Designing a nanobody against a bacterial thioredoxin

The starting design is a nanobody modelled against a bacterial thiol reductase thioredoxin. All structures and binding effects described here are computed, with none measured.

Target sequence: MKILNKYDDIMQFIENNAAVLLYFSGKNCSVCTVLKPKIKESFETHFPKIVLVEVPTDEALETTAKFGVFSLPTMILYIEKKEFLKRGRNMSVPLFVEEVKRVYELYFEDKK

Starting nanobody: EVQLVESGGGLVQAGGSLRLSCVASGITISNDILAWYRQPPGNERDWVATIYETKTAYADSVKGRFTVSRDNAKNTLYLQMNSLEPEDTATYYCWDIHYEIWGQGTLVTVSS

This is the structural model for those sequences.
């Protein structure tokens, strides 16, 4: 995953990319360590147009607060600068993938 | 049982100072990202300040007036509030991002 720490850099990245998933992680976060490879593998397999960005909260305190992140891990999906989905540590990866797939197809693959 | 208990709130005149405390029990906060939030009457919770190790971050509205600190030996988070203004009136909550638990808060009322 690409790593970004500063709020303005992340906002510029969101503006310059069609779809971005932010993954807010933390030092000493065991759930973050387990969930990150599952999210990475699932998104690389199913959503090649979504760019994955890790935000390490321990190096990005102000950024984390400005995004309204209250728990770790938190995932936020942006498409065309709009927030579409936000999910925390208790999320189901298969269900999240299905939610993202519906939005992904609408934006990138819906030709009907 | 994990608990965060805020204290030190009260009524204070504009220009005054207050020091809030948040005592943690059932957890050790020394390696955690810790934050203060506030909820003005009838409004949503707003971020105030965050601390991790020696790093701190502040909302623009409180920079230069508020200082976040901690005492790891007492398992306690502090917020020193100086030059208080009526718009600082709120219930103040401490937050440990790793445990997703709020205390009951401590009310700060700043009179004009």
């Amino acid at each position: 995953m690409k790593i970004l720490n500063k709020y303005d850099d992340i906002m510029q990245f969101i503006e310059n990319n069609a779809a971005v998933l932010l993954y807010f992680s933390g030092k000493n976060c065991s759930v973050c360590t387990v969930l990150k490879p599952k999210i990475k593998e699932s998104f690389e397999t199913h959503f090649p147009k979504i760019v994955l960005v890790e935000v390490p909260t321990d190096e990005a305190l102000e950024t984390t607060a400005k995004f309204g992140v209250f728990s770790l891990p938190t995932m936020i999906l942006y498409i065309e600068k709009k927030e579409f989905l936000k999910r925390g540590r208790n999320m189901s990866v298969p269900l999240f993938v299905e939610e993202v797939k519906r939005v992904y197809e609408l934006y990138f693959e819906d030709k009907k | 049982e994990v608990q965060l208990v805020e204290s030190g709130g009260g009524l204070v005149q504009a220009g005054g100072s207050l020091r809030l405390s948040c005592v943690a029990s059932g957890i050790t906060i020394s390696n955690d990202i810790l934050a203060w939030y506030r909820q003005p009457p009838g409004n949503e919770r707003d971020w105030v300040a965050t601390i991790y190790e020696t790093k701190t971050a502040y909302a623009d509205s409180v920079k230069g007036r508020f200082t976040v600190s901690r005492d790891n030996a007492k398992n306690t988070l502090y917020l020193q509030m100086n030059s208080l203004e009526p718009e600082d009136t709120a219930t103040y909550y401490c937050w440990d991002i790793h445990y997703e638990i709020w205390g009951q808060g401590t009310l700060v009322t700043v009179s004009s």

Numbering runs sequentially along each chain and follows no antibody scheme. The nanobody's Y37, W95, I97 and W102 gather around target F70, while its I33, T50, Y52 and A57 surround target L61. Nanobody K55 forms a salt bridge with target E59, and nanobody E100 hydrogen-bonds to target S71. Each round alters the best design so far, called the incumbent, and is judged against it.

Round 1. What does T50F do in the nanobody's CDR2?

Prediction: The modelled interface deteriorates. Threonine rests against target L61, whereas the phenylalanine variant cannot be placed reliably. The ring may be too bulky here, though there are no new contacts to confirm that.

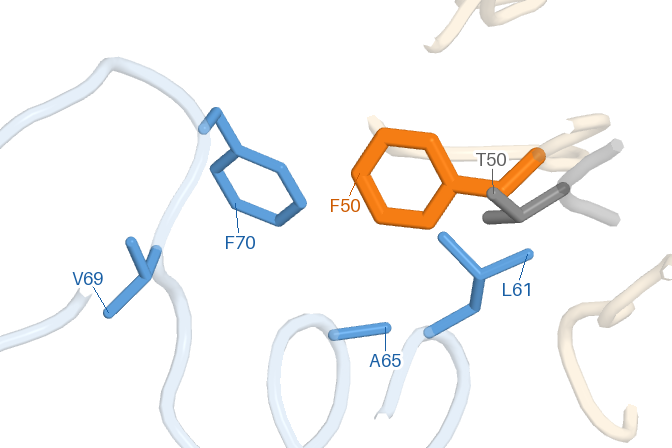
T50F near target L61, A65, V69 and F70, with the old side chain gray, the new one orange and target residues blue. Each close-up shows one of several predicted models, with close polar atoms joined by dashes; only those that persist from model to model count as bonds in the text.

Round 2. What follows from Y52Q in CDR2 together with E100W in CDR3?

Prediction: The pair is predicted to be very harmful. It removes a ring lying against target D58 and L61, along with the carboxylate beside target S71. No dependable binding geometry emerges, and the blame cannot be divided between the replacements.

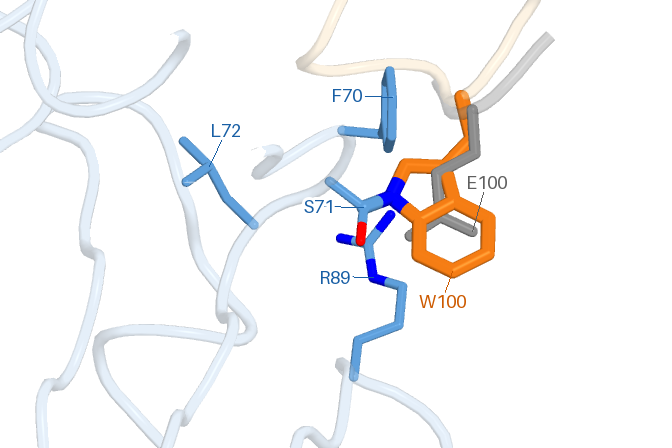
E100W beside target F70, S71, L72 and R89.

Round 3. How does Y52H fare alongside I97L in CDR3?

Prediction: Together they make the modelled interface deteriorate. Both original side chains touch the target, the tyrosine at D58 and L61 and the isoleucine at F70, S71 and L72. The variant's placement is too uncertain to show which change matters.

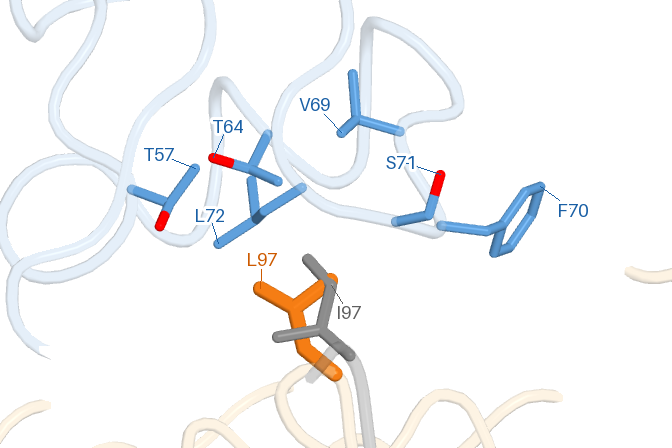
I97L with target T57, F70, S71 and L72.

Round 4. What is the effect of I33M in CDR1?

Prediction: It is predicted to be harmless, but brings no clear gain, so the starting design remains the incumbent. Methionine meets target T57 and L61 just as isoleucine does, suggesting that either nonpolar chain can do this job.

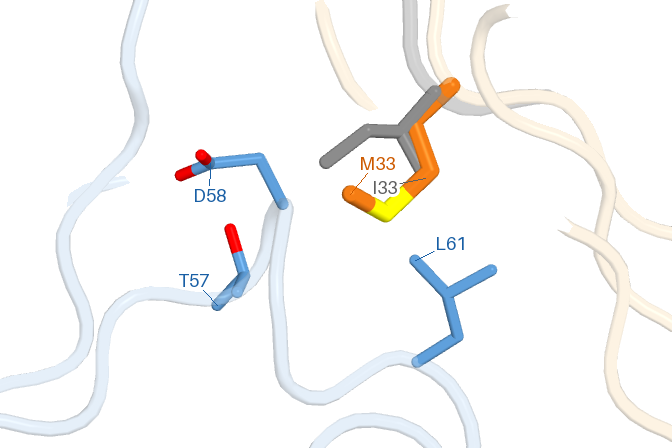
I33M next to target T57, D58 and L61.

Round 5. What if Y52F is combined with E100L?

Prediction: The modelled interface deteriorates sharply. Phenylalanine drops the hydroxyl from the ring beside target D58 and L61, and leucine's side chain cannot hydrogen-bond to target S71. Either loss could matter, but the variant has no trustworthy arrangement to inspect.

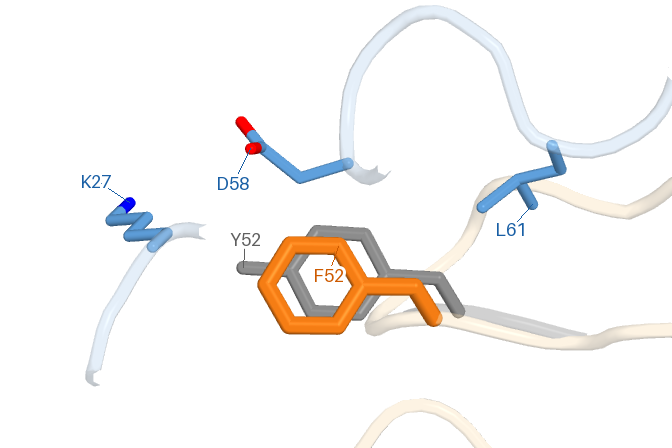
Y52F near target K27, D58 and L61.

Round 6. How does the design respond to I33Y?

Prediction: The modelled interface improves, and Y33 enters the incumbent. Where isoleucine touches target T57 and L61, tyrosine lies against L61 and T64 and hydrogen-bonds to the L61 backbone. A ring with a polar tip seems to suit this helix, covering nonpolar surface while reaching the main chain. Nanobody E53 also gains a salt bridge with target K27.

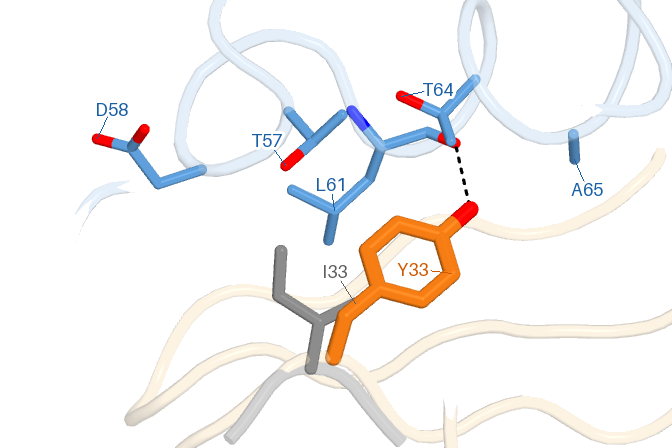
I33Y among target T57, L61, T64 and A65.

Round 7. What comes of pairing Y52F with I97L?

Prediction: This combination is predicted to be harmful and is dropped. Nanobody F52 still meets target D58 and L61, and nanobody L97 still meets target F70, S71 and L72. With the same partners throughout, the contacts leave the decline unexplained.

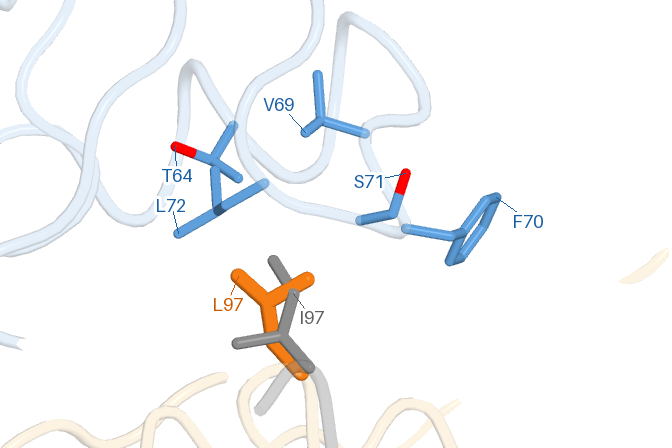
I97L beside target V69, F70, S71 and L72.

Round 8. What does Y52F do by itself?

Prediction: It is predicted to be very harmful. The ring stays against target D58 and L61, so the hydroxyl appears to matter in this incumbent for a reason the contacts do not reveal. The smaller loss in round 7 suggests that I97L partly compensates.

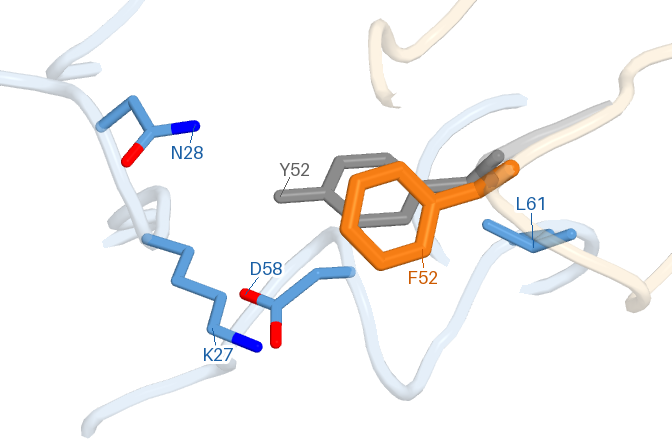
Y52F with target K27, N28, D58 and L61.

Round 9. What happens with N31G in CDR1?

Prediction: The modelled interface deteriorates. Neither residue holds a lasting contact with the target, so the cause may be indirect. Glycine allows more backbone freedom and could loosen the loop carrying nanobody Y33.

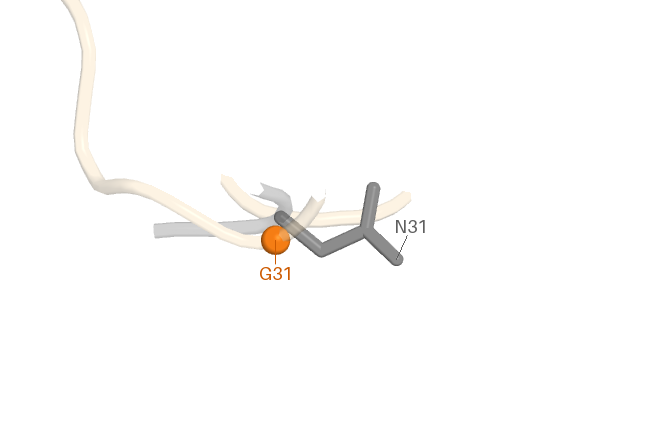
N31G, with no target residue close enough to draw.

Round 10. How does H98N in CDR3 affect the design?

Prediction: The replacement is predicted to be harmful, and histidine stays. In this incumbent the histidine only grazes target N28, as does the asparagine replacing it. Such faint contacts offer no explanation.

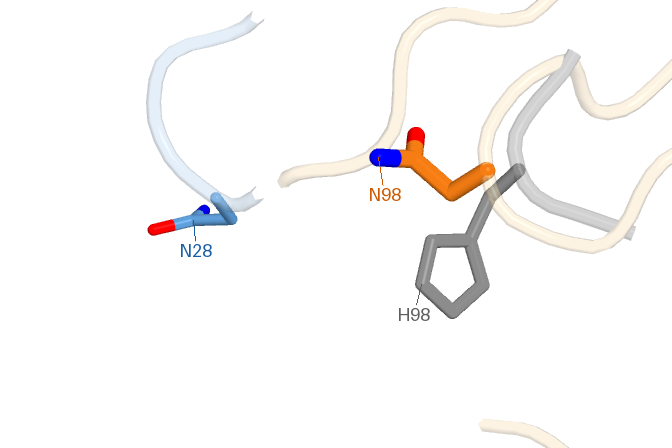
H98N near target N28.

Round 11. What results from Y52D?

Prediction: The modelled interface deteriorates. Aspartate keeps the contact with target L61 but loses the one with D58. It offers less surface than a ring, and its negative charge probably sits poorly near the acidic target residue.

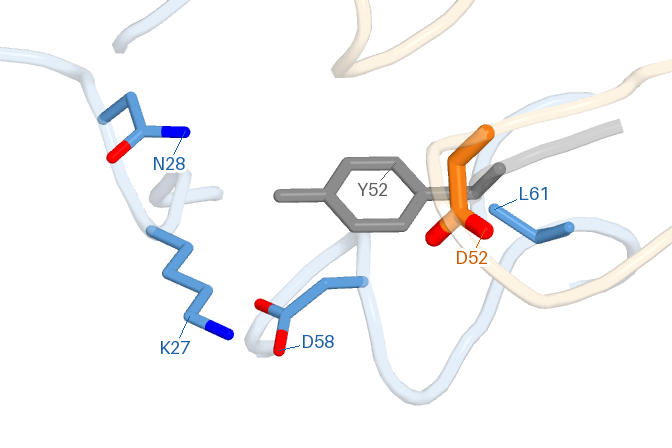
Y52D beside target K27, N28, D58 and L61.

Round 12. What does the charge reversal E100K bring?

Prediction: It is predicted to be very harmful. The incumbent's glutamate touches target S71 and forms a salt bridge with target R89. Lysine retains only the S71 contact. The likely cost is trading an attraction for a positive charge near arginine.

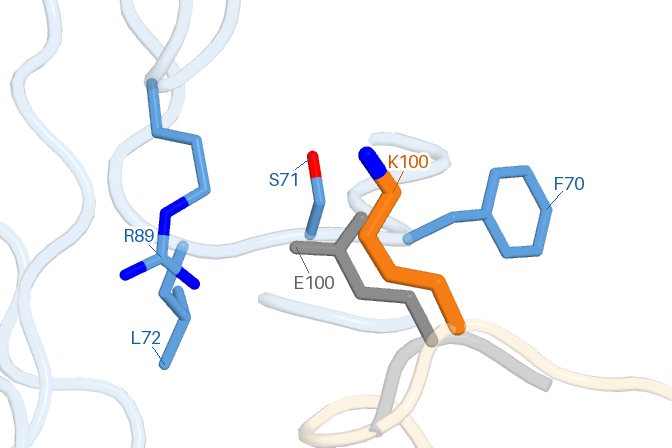
E100K with target F70, S71, L72 and R89.

Round 13. How do I97L and H98N behave together?

Prediction: The modelled interface improves, and both join Y33 in the incumbent. Leucine keeps isoleucine's contacts with target F70, S71 and L72, while nanobody position 98 gives up its light touch on target N28. Because H98N alone is harmful in the same background, leucine appears to make the difference. It may fit better beside asparagine, although the contacts do not show why.

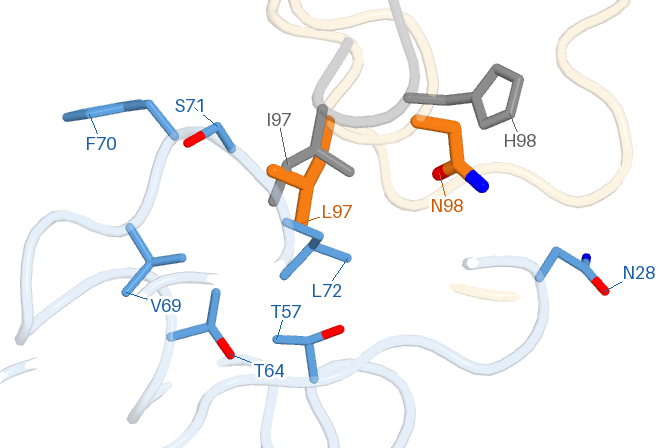
I97L and H98N near target N28, F70, S71 and L72.

Round 14. What is the consequence of Y33E?

Prediction: The modelled interface deteriorates. Glutamate touches target T57 and L61 and hydrogen-bonds to T57, but loses tyrosine's bond to the L61 backbone and its contact with T64. The bridge from nanobody E53 to target K27 also disappears. One new hydrogen bond apparently cannot repay these losses.

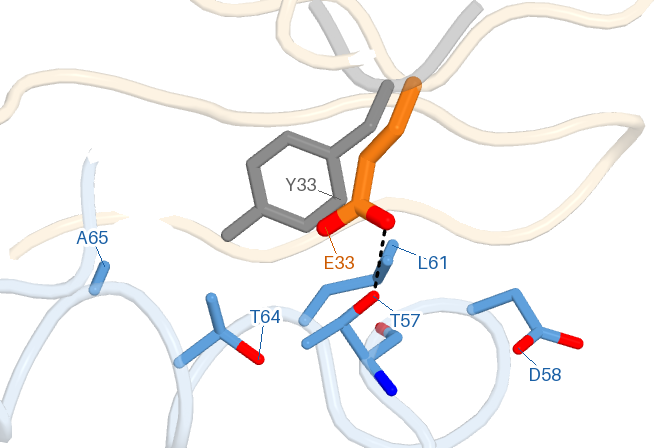
Y33E among target T57, D58, L61 and T64.

Round 15. What happens when Y33T accompanies K55V in CDR2?

Prediction: The pair is predicted to be very harmful. Threonine scarcely reaches target L61, while valine exchanges lysine's salt bridge with target E59 for contact with L61. Nanobody E53 loses target K27, although nanobody N31 gains a backbone hydrogen bond to target N28. Losing the ring and the charge pairs plausibly costs most, but their shares are unknown.

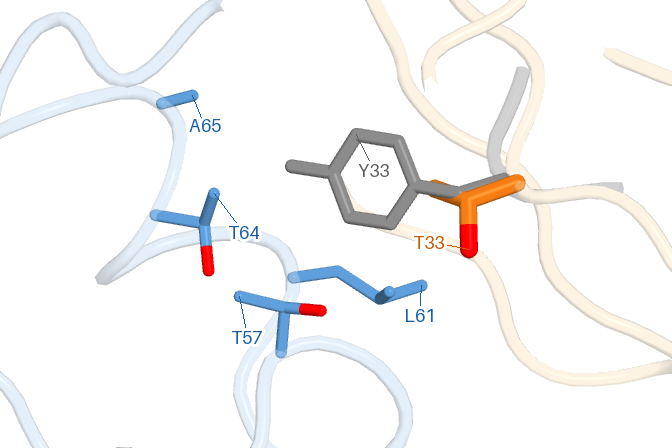
Y33T beside target T57, L61, T64 and A65.

Round 16. How does Y33I perform with Y52F?

Prediction: The modelled interface deteriorates greatly. Isoleucine touches only target T57, forfeiting tyrosine's hold on L61 and T64. Phenylalanine adds target K27 to its contacts with D58 and L61, and nanobody N31 again bonds to target N28. Earlier rounds give reason to suspect both replacements.

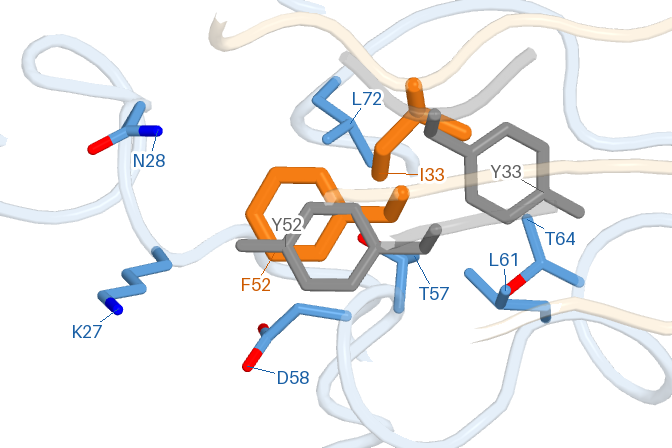
Y33I and Y52F near target K27, T57, D58, L61 and T64.

Round 17. What does D32S in CDR1 do together with Y52F?

Prediction: The pair is predicted to be helpful, and both are kept. Nanobody position 32 has no persistent target contact before or after, while the ring at 52 shifts from target D58 and L61 to K27 and D58. Nanobody N31 gains a backbone hydrogen bond to target N28, nanobody L97 reaches target T57, and nanobody N98 bonds to the backbone of target K27. Serine may let the loops settle differently, but it is never tested alone, so the credit belongs to the pair.

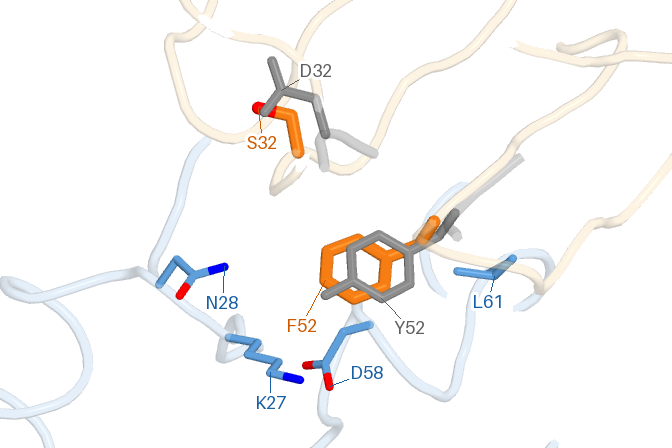
Y52F and D32S with target K27, N28, D58 and L61.

The best design overall carries D32S, I33Y, Y52F, I97L and H98N. Its modelled interface is greatly improved over the start and is predicted with confidence.

Final nanobody: EVQLVESGGGLVQAGGSLRLSCVASGITISNSYLAWYRQPPGNERDWVATIFETKTAYADSVKGRFTVSRDNAKNTLYLQMNSLEPEDTATYYCWDLNYEIWGQGTLVTVSS

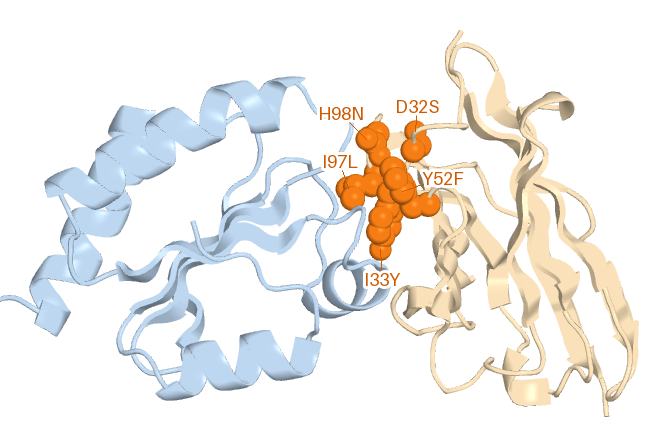
The whole final complex, with the target pale blue, the nanobody pale orange and side chains that differ from the start as orange spheres.

The predictions favor a binder that covers two nonpolar target residues, F70 and L61. Around target F70, the nanobody supplies aromatic Y37, W95 and W102, none varied here, and an aliphatic chain at 97, best as leucine paired with N98. At target L61, tyrosine is the preferred nanobody residue at 33, combining ring contact with a hydrogen bond to the target backbone, and threonine does better than phenylalanine at 50. Nanobody position 52 favors tyrosine, or phenylalanine in the company of S32.

Around this core, the favored design matches charges: nanobody E100 with target R89, nanobody E53 with target K27, and nanobody K55 with target E59. The predictions argue against lysine at nanobody position 100, acidic side chains at 33 or 52, and glycine at 31. They also favor judging replacements in combination, since one that is harmful alone can belong to a helpful pair.